Variants of a minibinder against a DUF806 family protein

Target, a DUF806 family protein: MTVAKQVVDALNSANIEGLGKAYSFLIPASSLNSETKALIAVSEVMQMPTEHGSNTYNQIDQRIQIKICYPKSGQINADDFENSISSFFMRENWLRQTDSGHYIDEQGRIEIDLFFKRRN

Starting binder: GKIGEIEEAEVIVKPKKGLSERFIQSMINLAKAFNEETREDLIAPPTLKKGEYIKKKNTVKLTFRYKVGDEEAEKERKENFKTMRRDLKQQLQ

Folding the sequences together gives this model.
Amino acid sequence: MTVAKQVVDALNSANIEGLGKAYSFLIPASSLNSETKALIAVSEVMQMPTEHGSNTYNQIDQRIQIKICYPKSGQINADDFENSISSFFMRENWLRQTDSGHYIDEQGRIEIDLFFKRRN
Amino acid sequence: GKIGEIEEAEVIVKPKKGLSERFIQSMINLAKAFNEETREDLIAPPTLKKGEYIKKKNTVKLTFRYKVGDEEAEKERKENFKTMRRDLKQQLQ
Repeated sequence: MTVAKQVVDALNSANIEGLGKAYSFLIPASSLNSETKALIAVSEVMQMPTEHGSNTYNQIDQRIQIKICYPKSGQINADDFENSISSFFMRENWLRQTDSGHYIDEQGRIEIDLFFKRRN
Repeated sequence: GKIGEIEEAEVIVKPKKGLSERFIQSMINLAKAFNEETREDLIAPPTLKKGEYIKKKNTVKLTFRYKVGDEEAEKERKENFKTMRRDLKQQLQ
């Protein structure tokens, strides 16, 4: 089971207000077309191999991407929802990193990519 | 293709120069996990038959096998492949 799947299961069990469902890696198209709540895709983010060469996969630091996809017609306060998501991750010992800022995807939905890091 | 037939498709990405083969292989392994972990959420999920790094061409190639579905299933499959290509590019470029 990947870290992404572990995070997905935790998110879906947490009953976070405004969250429809979290998925590993990609949000199914059928879900995007029908949902009025926020949807999440969780991905693992690998650090670039260092030029100094110790470990191309940093087992000390885990880093994940949380893609939030807001519904076109839904009424979700993005700031409140993103604060709730961040609080969930902070309680699980994840540190929030710089995000992507809000952007509009090819289908016209507002998205943001959040990044979190944790040491194990 | 006819509904119910088995077909194959490829997703191809060229890694950025300077990435180690270990890192590239790790990204291929994540693509395998992606395929396995998303299957329960898709209408007609594809199966990753082979993922490889072709060193001489500096090319990652993922070969999928899938059963041709109805219009909704085919639309979702095409979106899934587009998403996987984009995500793989982000990791490798």

All structures and binding effects described here were computed rather than measured.

(1) The first design carried lysine in place of Glu40, a residue in binder helix 1 that formed a salt bridge with target Lys5. With this mutation, the complex was predicted to be far less stable, and the starting binder remained the current lead. No reliable binding pose emerged. Reversing the charge probably turned an attraction to the target lysine into a repulsion.

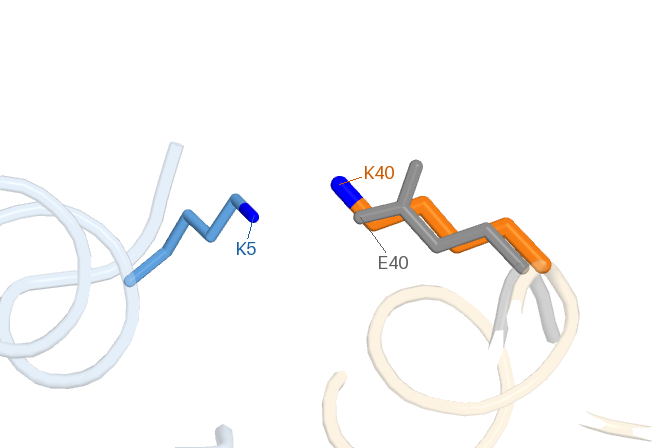
Lysine (orange) in place of binder Glu40 (gray), overlaid on the earlier pose, with target Lys5 (blue). In every panel, a dashed line is a polar contact in that particular model; some don't hold up in repeat predictions, and the text doesn't count them.

(2) Binder helix 2 received tyrosine in place of Glu79, which lay against target Ala29, and valine in place of Thr83, which grazed target Leu26. According to the model, the pair probably impaired recognition severely, and it was dropped. The binder could not be placed with confidence, and neither mutation could be singled out as the cause.

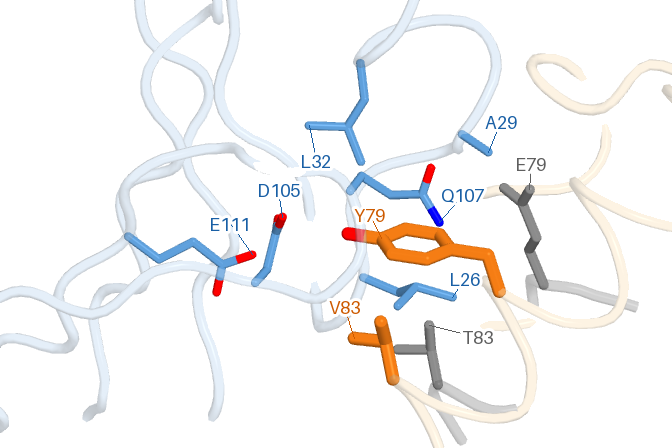
Tyrosine and valine in place of binder Glu79 and Thr83, with target residues including Leu26 and Ala29.

(3) This design had valine in place of Met27, which contacted target Met46 from helix 1, and histidine in place of Glu79, beside target Ala29. Against the current lead, it was predicted to be the stronger binder, and both mutations were carried forward. Val27 kept the Met46 contact, while His79 met target Leu26 and Ala29 and hydrogen-bonded to the Ile27 backbone. The pose shifted, bringing binder Phe23 against target Gln47, binder Leu30 against target Phe25, and binder Gln91 into a hydrogen bond with the target Glu44 backbone. A compact polar ring may suit a loop that offers both nonpolar side chains and exposed backbone, although histidine was not tested alone.

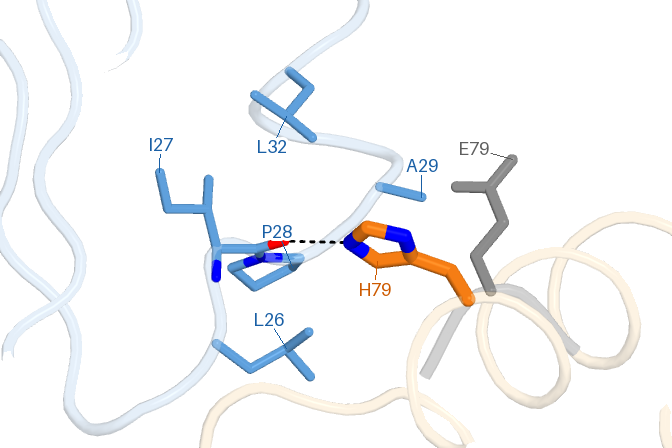
Histidine in place of binder Glu79, with target Leu26, Ile27, Pro28, Ala29 and Leu32.

(4) Phenylalanine was put in place of Gln91, a helix 2 residue that hydrogen-bonded to the backbone of target Glu44 and Met46. The resulting complex was expected to be much less stable, and glutamine was retained. No trustworthy pose was obtained, but a phenyl ring cannot supply such hydrogen bonds, which plausibly explained the loss.

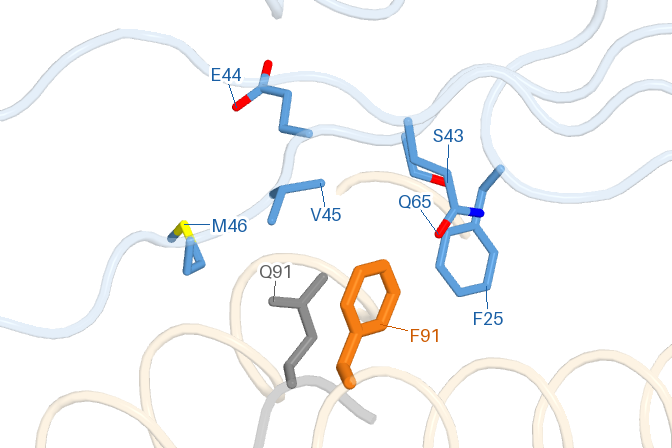
Phenylalanine in place of binder Gln91, with target residues including Glu44, Val45 and Met46.

(5) The next design carried tryptophan in place of Glu76, which only brushed target Pro28, Ala29 and Ser30 from helix 2. The model indicated that recognition was probably greatly impaired, so the current lead stood. The binding geometry was left uncertain. The bulky indole may have been hard to accommodate so close to this stretch of the target.

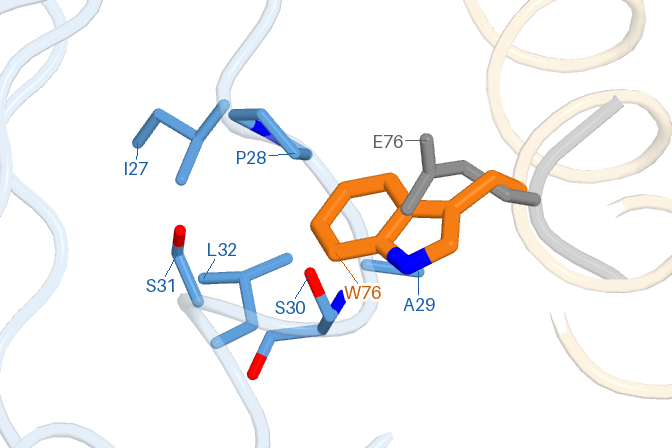
Tryptophan in place of binder Glu76, overlaid on the earlier pose, with target Ile27 through Leu32.

(6) Isoleucine was put in place of Phe34, a helix 1 residue resting on target Phe25 and Leu26. Relative to the current lead, this variant was predicted to bind far more weakly and was set aside. It gave no dependable pose, so its contacts could not explain the result.

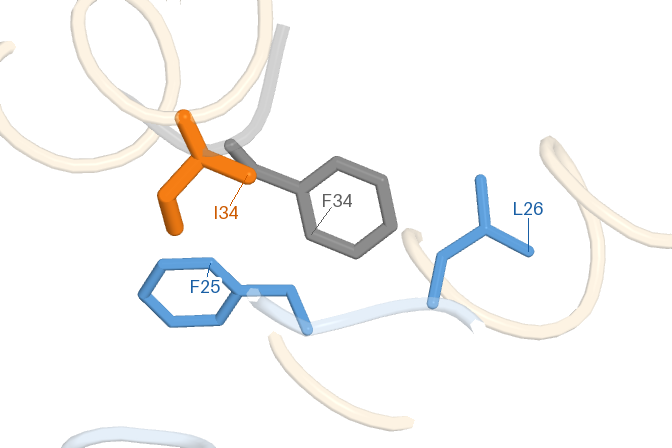
Isoleucine in place of binder Phe34, with target Phe25 and Leu26.

(7) Methionine in place of Leu30 was combined with tyrosine in place of Gln91. The helix 1 leucine had contacted target Phe25, Glu44 and Met46, and the glutamine had bonded to the backbone of the latter two. With both mutations, the modeled complex was far less stable, and neither was kept. Its arrangement was unresolved. An aromatic residue at position 91 may again have been harmful, but the methionine could also have contributed.

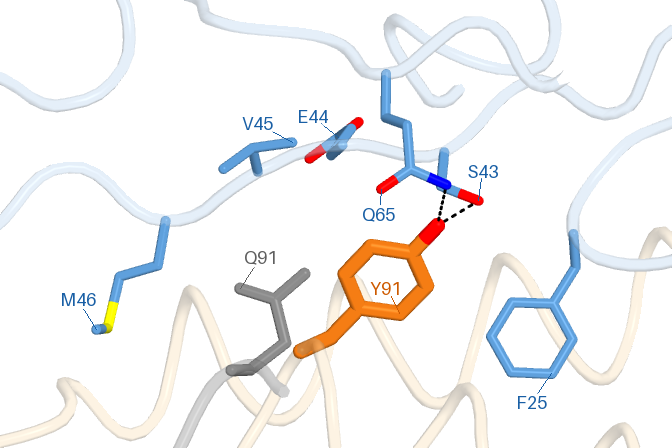
Tyrosine in place of binder Gln91, with target residues including Phe25, Glu44 and Met46.

(8) This design had aspartate in place of Glu76, which lay at the fringe of target Pro28, Ala29 and Ser30. In the model, the mutation probably enhanced recognition, and the design became the current lead. Asp76 made only a glancing contact with target Ala29, so the contacts did not account for the gain. A shorter side chain of the same charge may have fitted more easily, consistent with the tryptophan result.

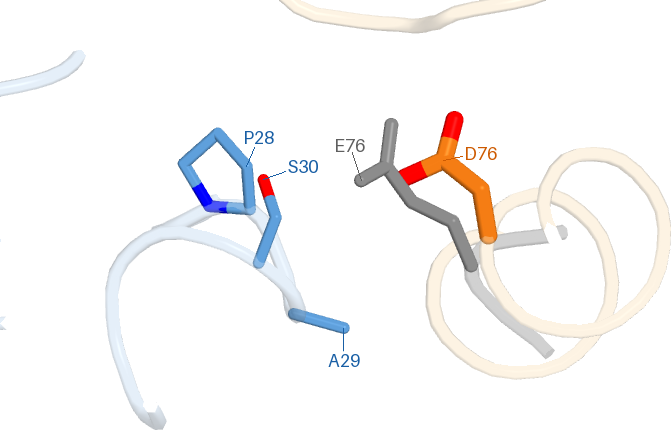
Aspartate in place of binder Glu76, with target Pro28, Ala29 and Ser30.

(9) Helix 2 received tyrosine in place of Asn80, which sat against target Leu26. Compared with the current lead, the variant was expected to bind more strongly, and it was carried forward. Tyr80 kept the Leu26 contact. Nearby, binder Lys75 now met target Ala29, and binder Asp76 hydrogen-bonded to the backbone of target Ala29 and Ser30. The ring probably offered the leucine a better nonpolar partner and may have helped seat the helix.

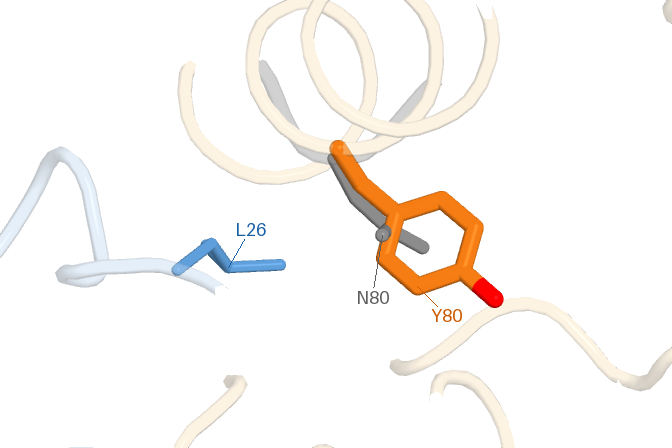
Tyrosine in place of binder Asn80, with target Leu26.

(10) Leucine in place of Ser26, in helix 1, accompanied histidine in place of Asp87, in helix 2. The serine had scarcely reached target Met46, and the aspartate had skimmed target Phe25 and Ser43. The complex was predicted to be about as stable as before, and the current lead was unchanged. Binder Leu26 settled against target Met46 and binder His87 against target Phe25, but binder Glu37 lost its hydrogen bond to target Ser24. These changes may have offset one another.

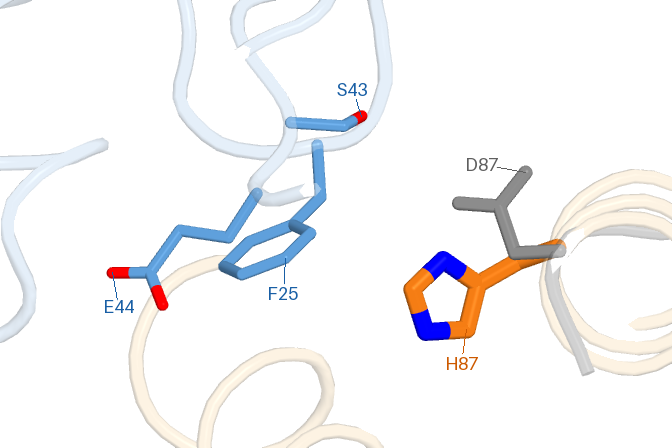
Histidine in place of binder Asp87, with target Phe25, Ser43 and Glu44.

(11) Helix 1 received lysine in place of Glu37 and aspartate in place of Glu40. Glu37 had hydrogen-bonded to target Thr2 and Ser24 and touched Lys5 and Phe25, while Glu40 had paired with target Lys5. By the model's estimate, recognition probably suffered heavily, and both mutations were dropped. Lys37 retained only the Phe25 contact, and Asp40 had no persistent partner. Contacts elsewhere were both gained and lost. A positive charge near target Lys5 was probably unfavorable, and aspartate may have been too short for the salt bridge, although the two effects were not separated.

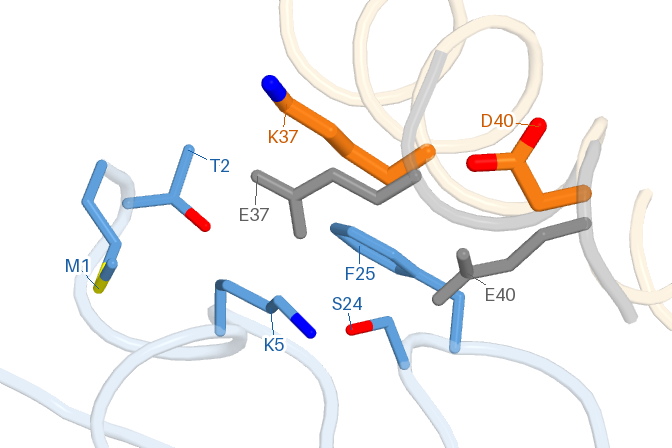
Lysine and aspartate in place of binder Glu37 and Glu40, with target Met1, Thr2, Lys5, Ser24 and Phe25.

(12) Alanine was put in place of Leu30, which spanned target Phe25, Glu44 and Met46. Next to the current lead, this design was computed to be a much weaker binder, and leucine was retained. Ala30 reached only Met46, suggesting that a methyl group was too small to cover this part of the target.

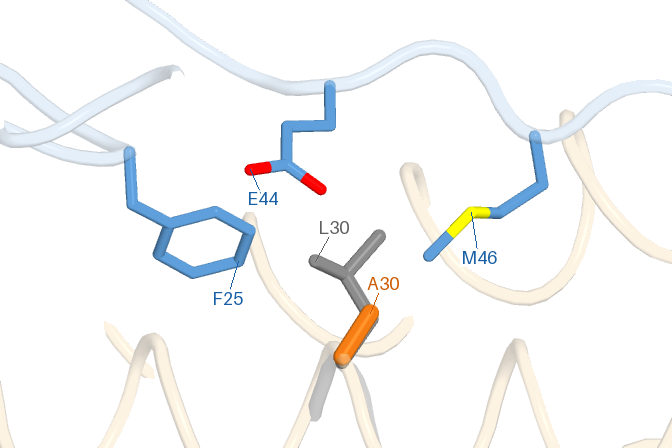
Alanine in place of binder Leu30, with target Phe25, Glu44 and Met46.

(13) This design placed two mutations in helix 1: leucine in place of Ala33, which lightly touched target Thr2 and Phe25, and valine in place of Phe34, which lay on target Phe25 and Leu26. Together they gave a complex predicted to be more stable, and the design became the current lead. Leu33 engaged target Thr2, and Val34 stayed on Phe25. Binder Thr38 and Tyr80 gained contacts with target Phe25 as binder Leu30 and Glu37 lost theirs. Thr38 also met target Ser24, to which Glu37 no longer bonded. Since isoleucine alone at position 34 had fared poorly, the larger residue at 33 may have compensated for the missing ring, but neither mutation was isolated.

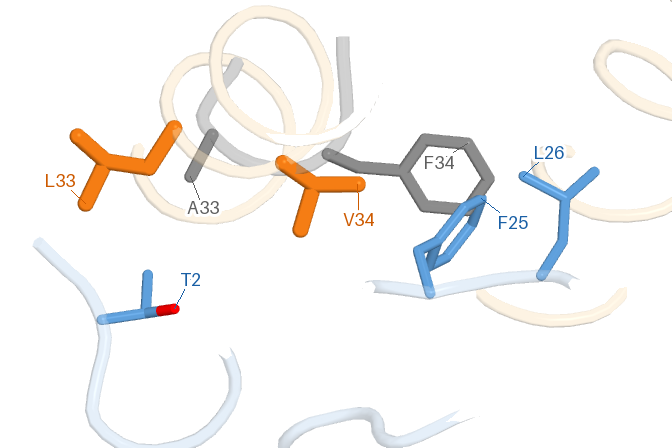
Leucine and valine in place of binder Ala33 and Phe34, with target Thr2, Phe25 and Leu26.

(14) Lysine was put in place of Gln91, which bonded to the backbone of target Glu44 and Met46 and also leaned on Met46. The model suggested that recognition was probably left intact, and the current lead stood. Lys91 preserved the Glu44 hydrogen bond and the packing against Met46. A long, flexible hydrogen-bond donor apparently sufficed here.

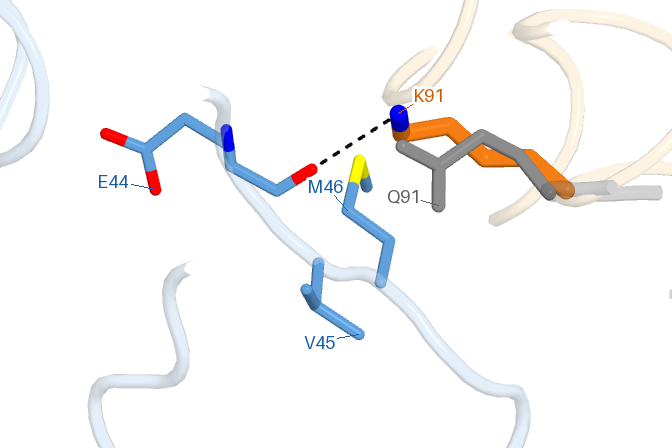
Lysine in place of binder Gln91, with target Glu44, Val45 and Met46.

(15) Helix 2 received asparagine in place of Lys75, which contacted target Ala29, and isoleucine in place of Gln91, the partner of target Glu44 and Met46. Against the current lead, the variant was predicted to bind far more weakly and was not kept. Asn75 and Ile91 only grazed Ala29 and Met46, respectively. The loss of the backbone hydrogen bonds was a likely cause, although the shorter residue at 75 may have added to it.

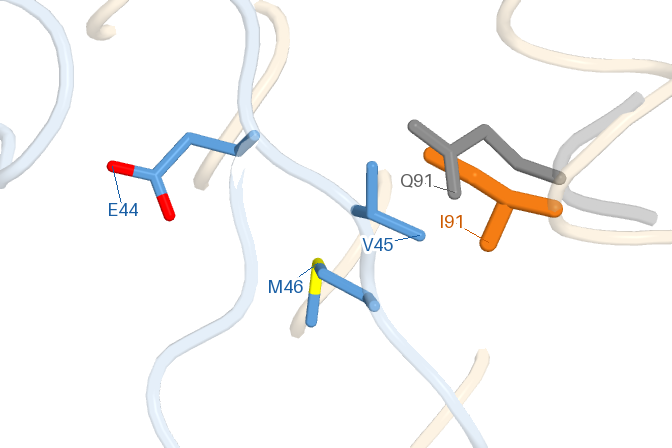
Isoleucine in place of binder Gln91, with target Glu44, Val45 and Met46.

(16) This design carried leucine in place of Val60, a residue in binder strand 3 with no lasting target contact. The complex was expected to be about as stable as before, and valine was retained. Leu60 did not engage the target either, so the conservative exchange probably had little bearing on the interface.

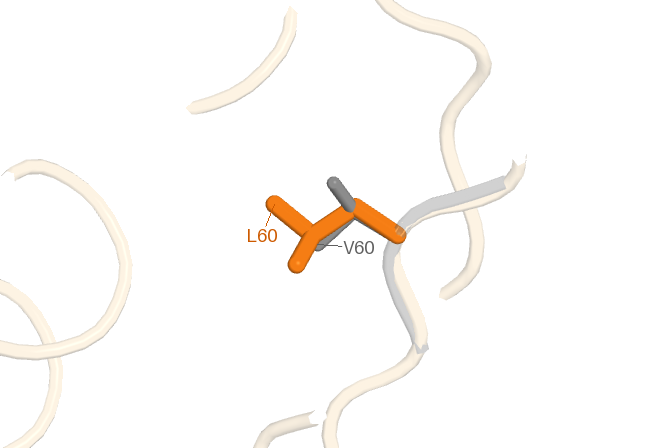
Leucine in place of binder Val60, with no target residue near enough to be drawn.

The best design overall was design 13, which differed from the start by Val27, Leu33, Val34, Asp76, His79 and Tyr80. It was predicted to bind far better than the starting binder, with a confidently modeled interface.

Final binder: GKIGEIEEAEVIVKPKKGLSERFIQSVINLAKLVNEETREDLIAPPTLKKGEYIKKKNTVKLTFRYKVGDEEAEKDRKHYFKTMRRDLKQQLQ

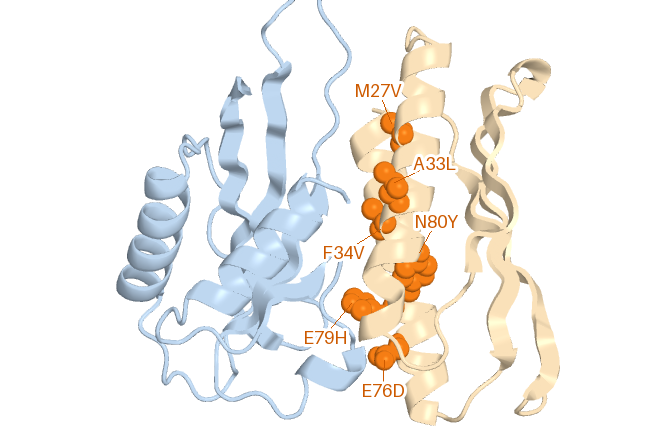
The final complex, with the target in pale blue, the binder in pale orange and side chains that differ from the start as orange spheres.

Overall, the predictions favored two binder helices covering the target loops around Phe25, Leu26 and Met46, with polar contacts alongside. On helix 1, this meant nonpolar residues at 23, 27 and 30 against target Met46, with leucine much preferred to alanine at 30, and the Leu33 and Val34 pair against target Thr2 and Phe25. Glutamates at 37 and 40 supplied hydrogen bonds to target Thr2 and a salt bridge to target Lys5.

On helix 2, the predictions favored a short acidic residue at 76 near target Ala29 and Ser30, and tyrosine at 80 over target Phe25 and Leu26. Histidine at 79, introduced together with Val27, bonded to the target Ile27 backbone. Position 91 called for a flexible donor, glutamine or lysine, to reach the target Glu44 backbone. The predictions disfavored lysine at 40, tryptophan at 76, isoleucine alone at 34, the combinations of Lys37 with Asp40 and Tyr79 with Val83, and every design with an aromatic or branched nonpolar residue at 91.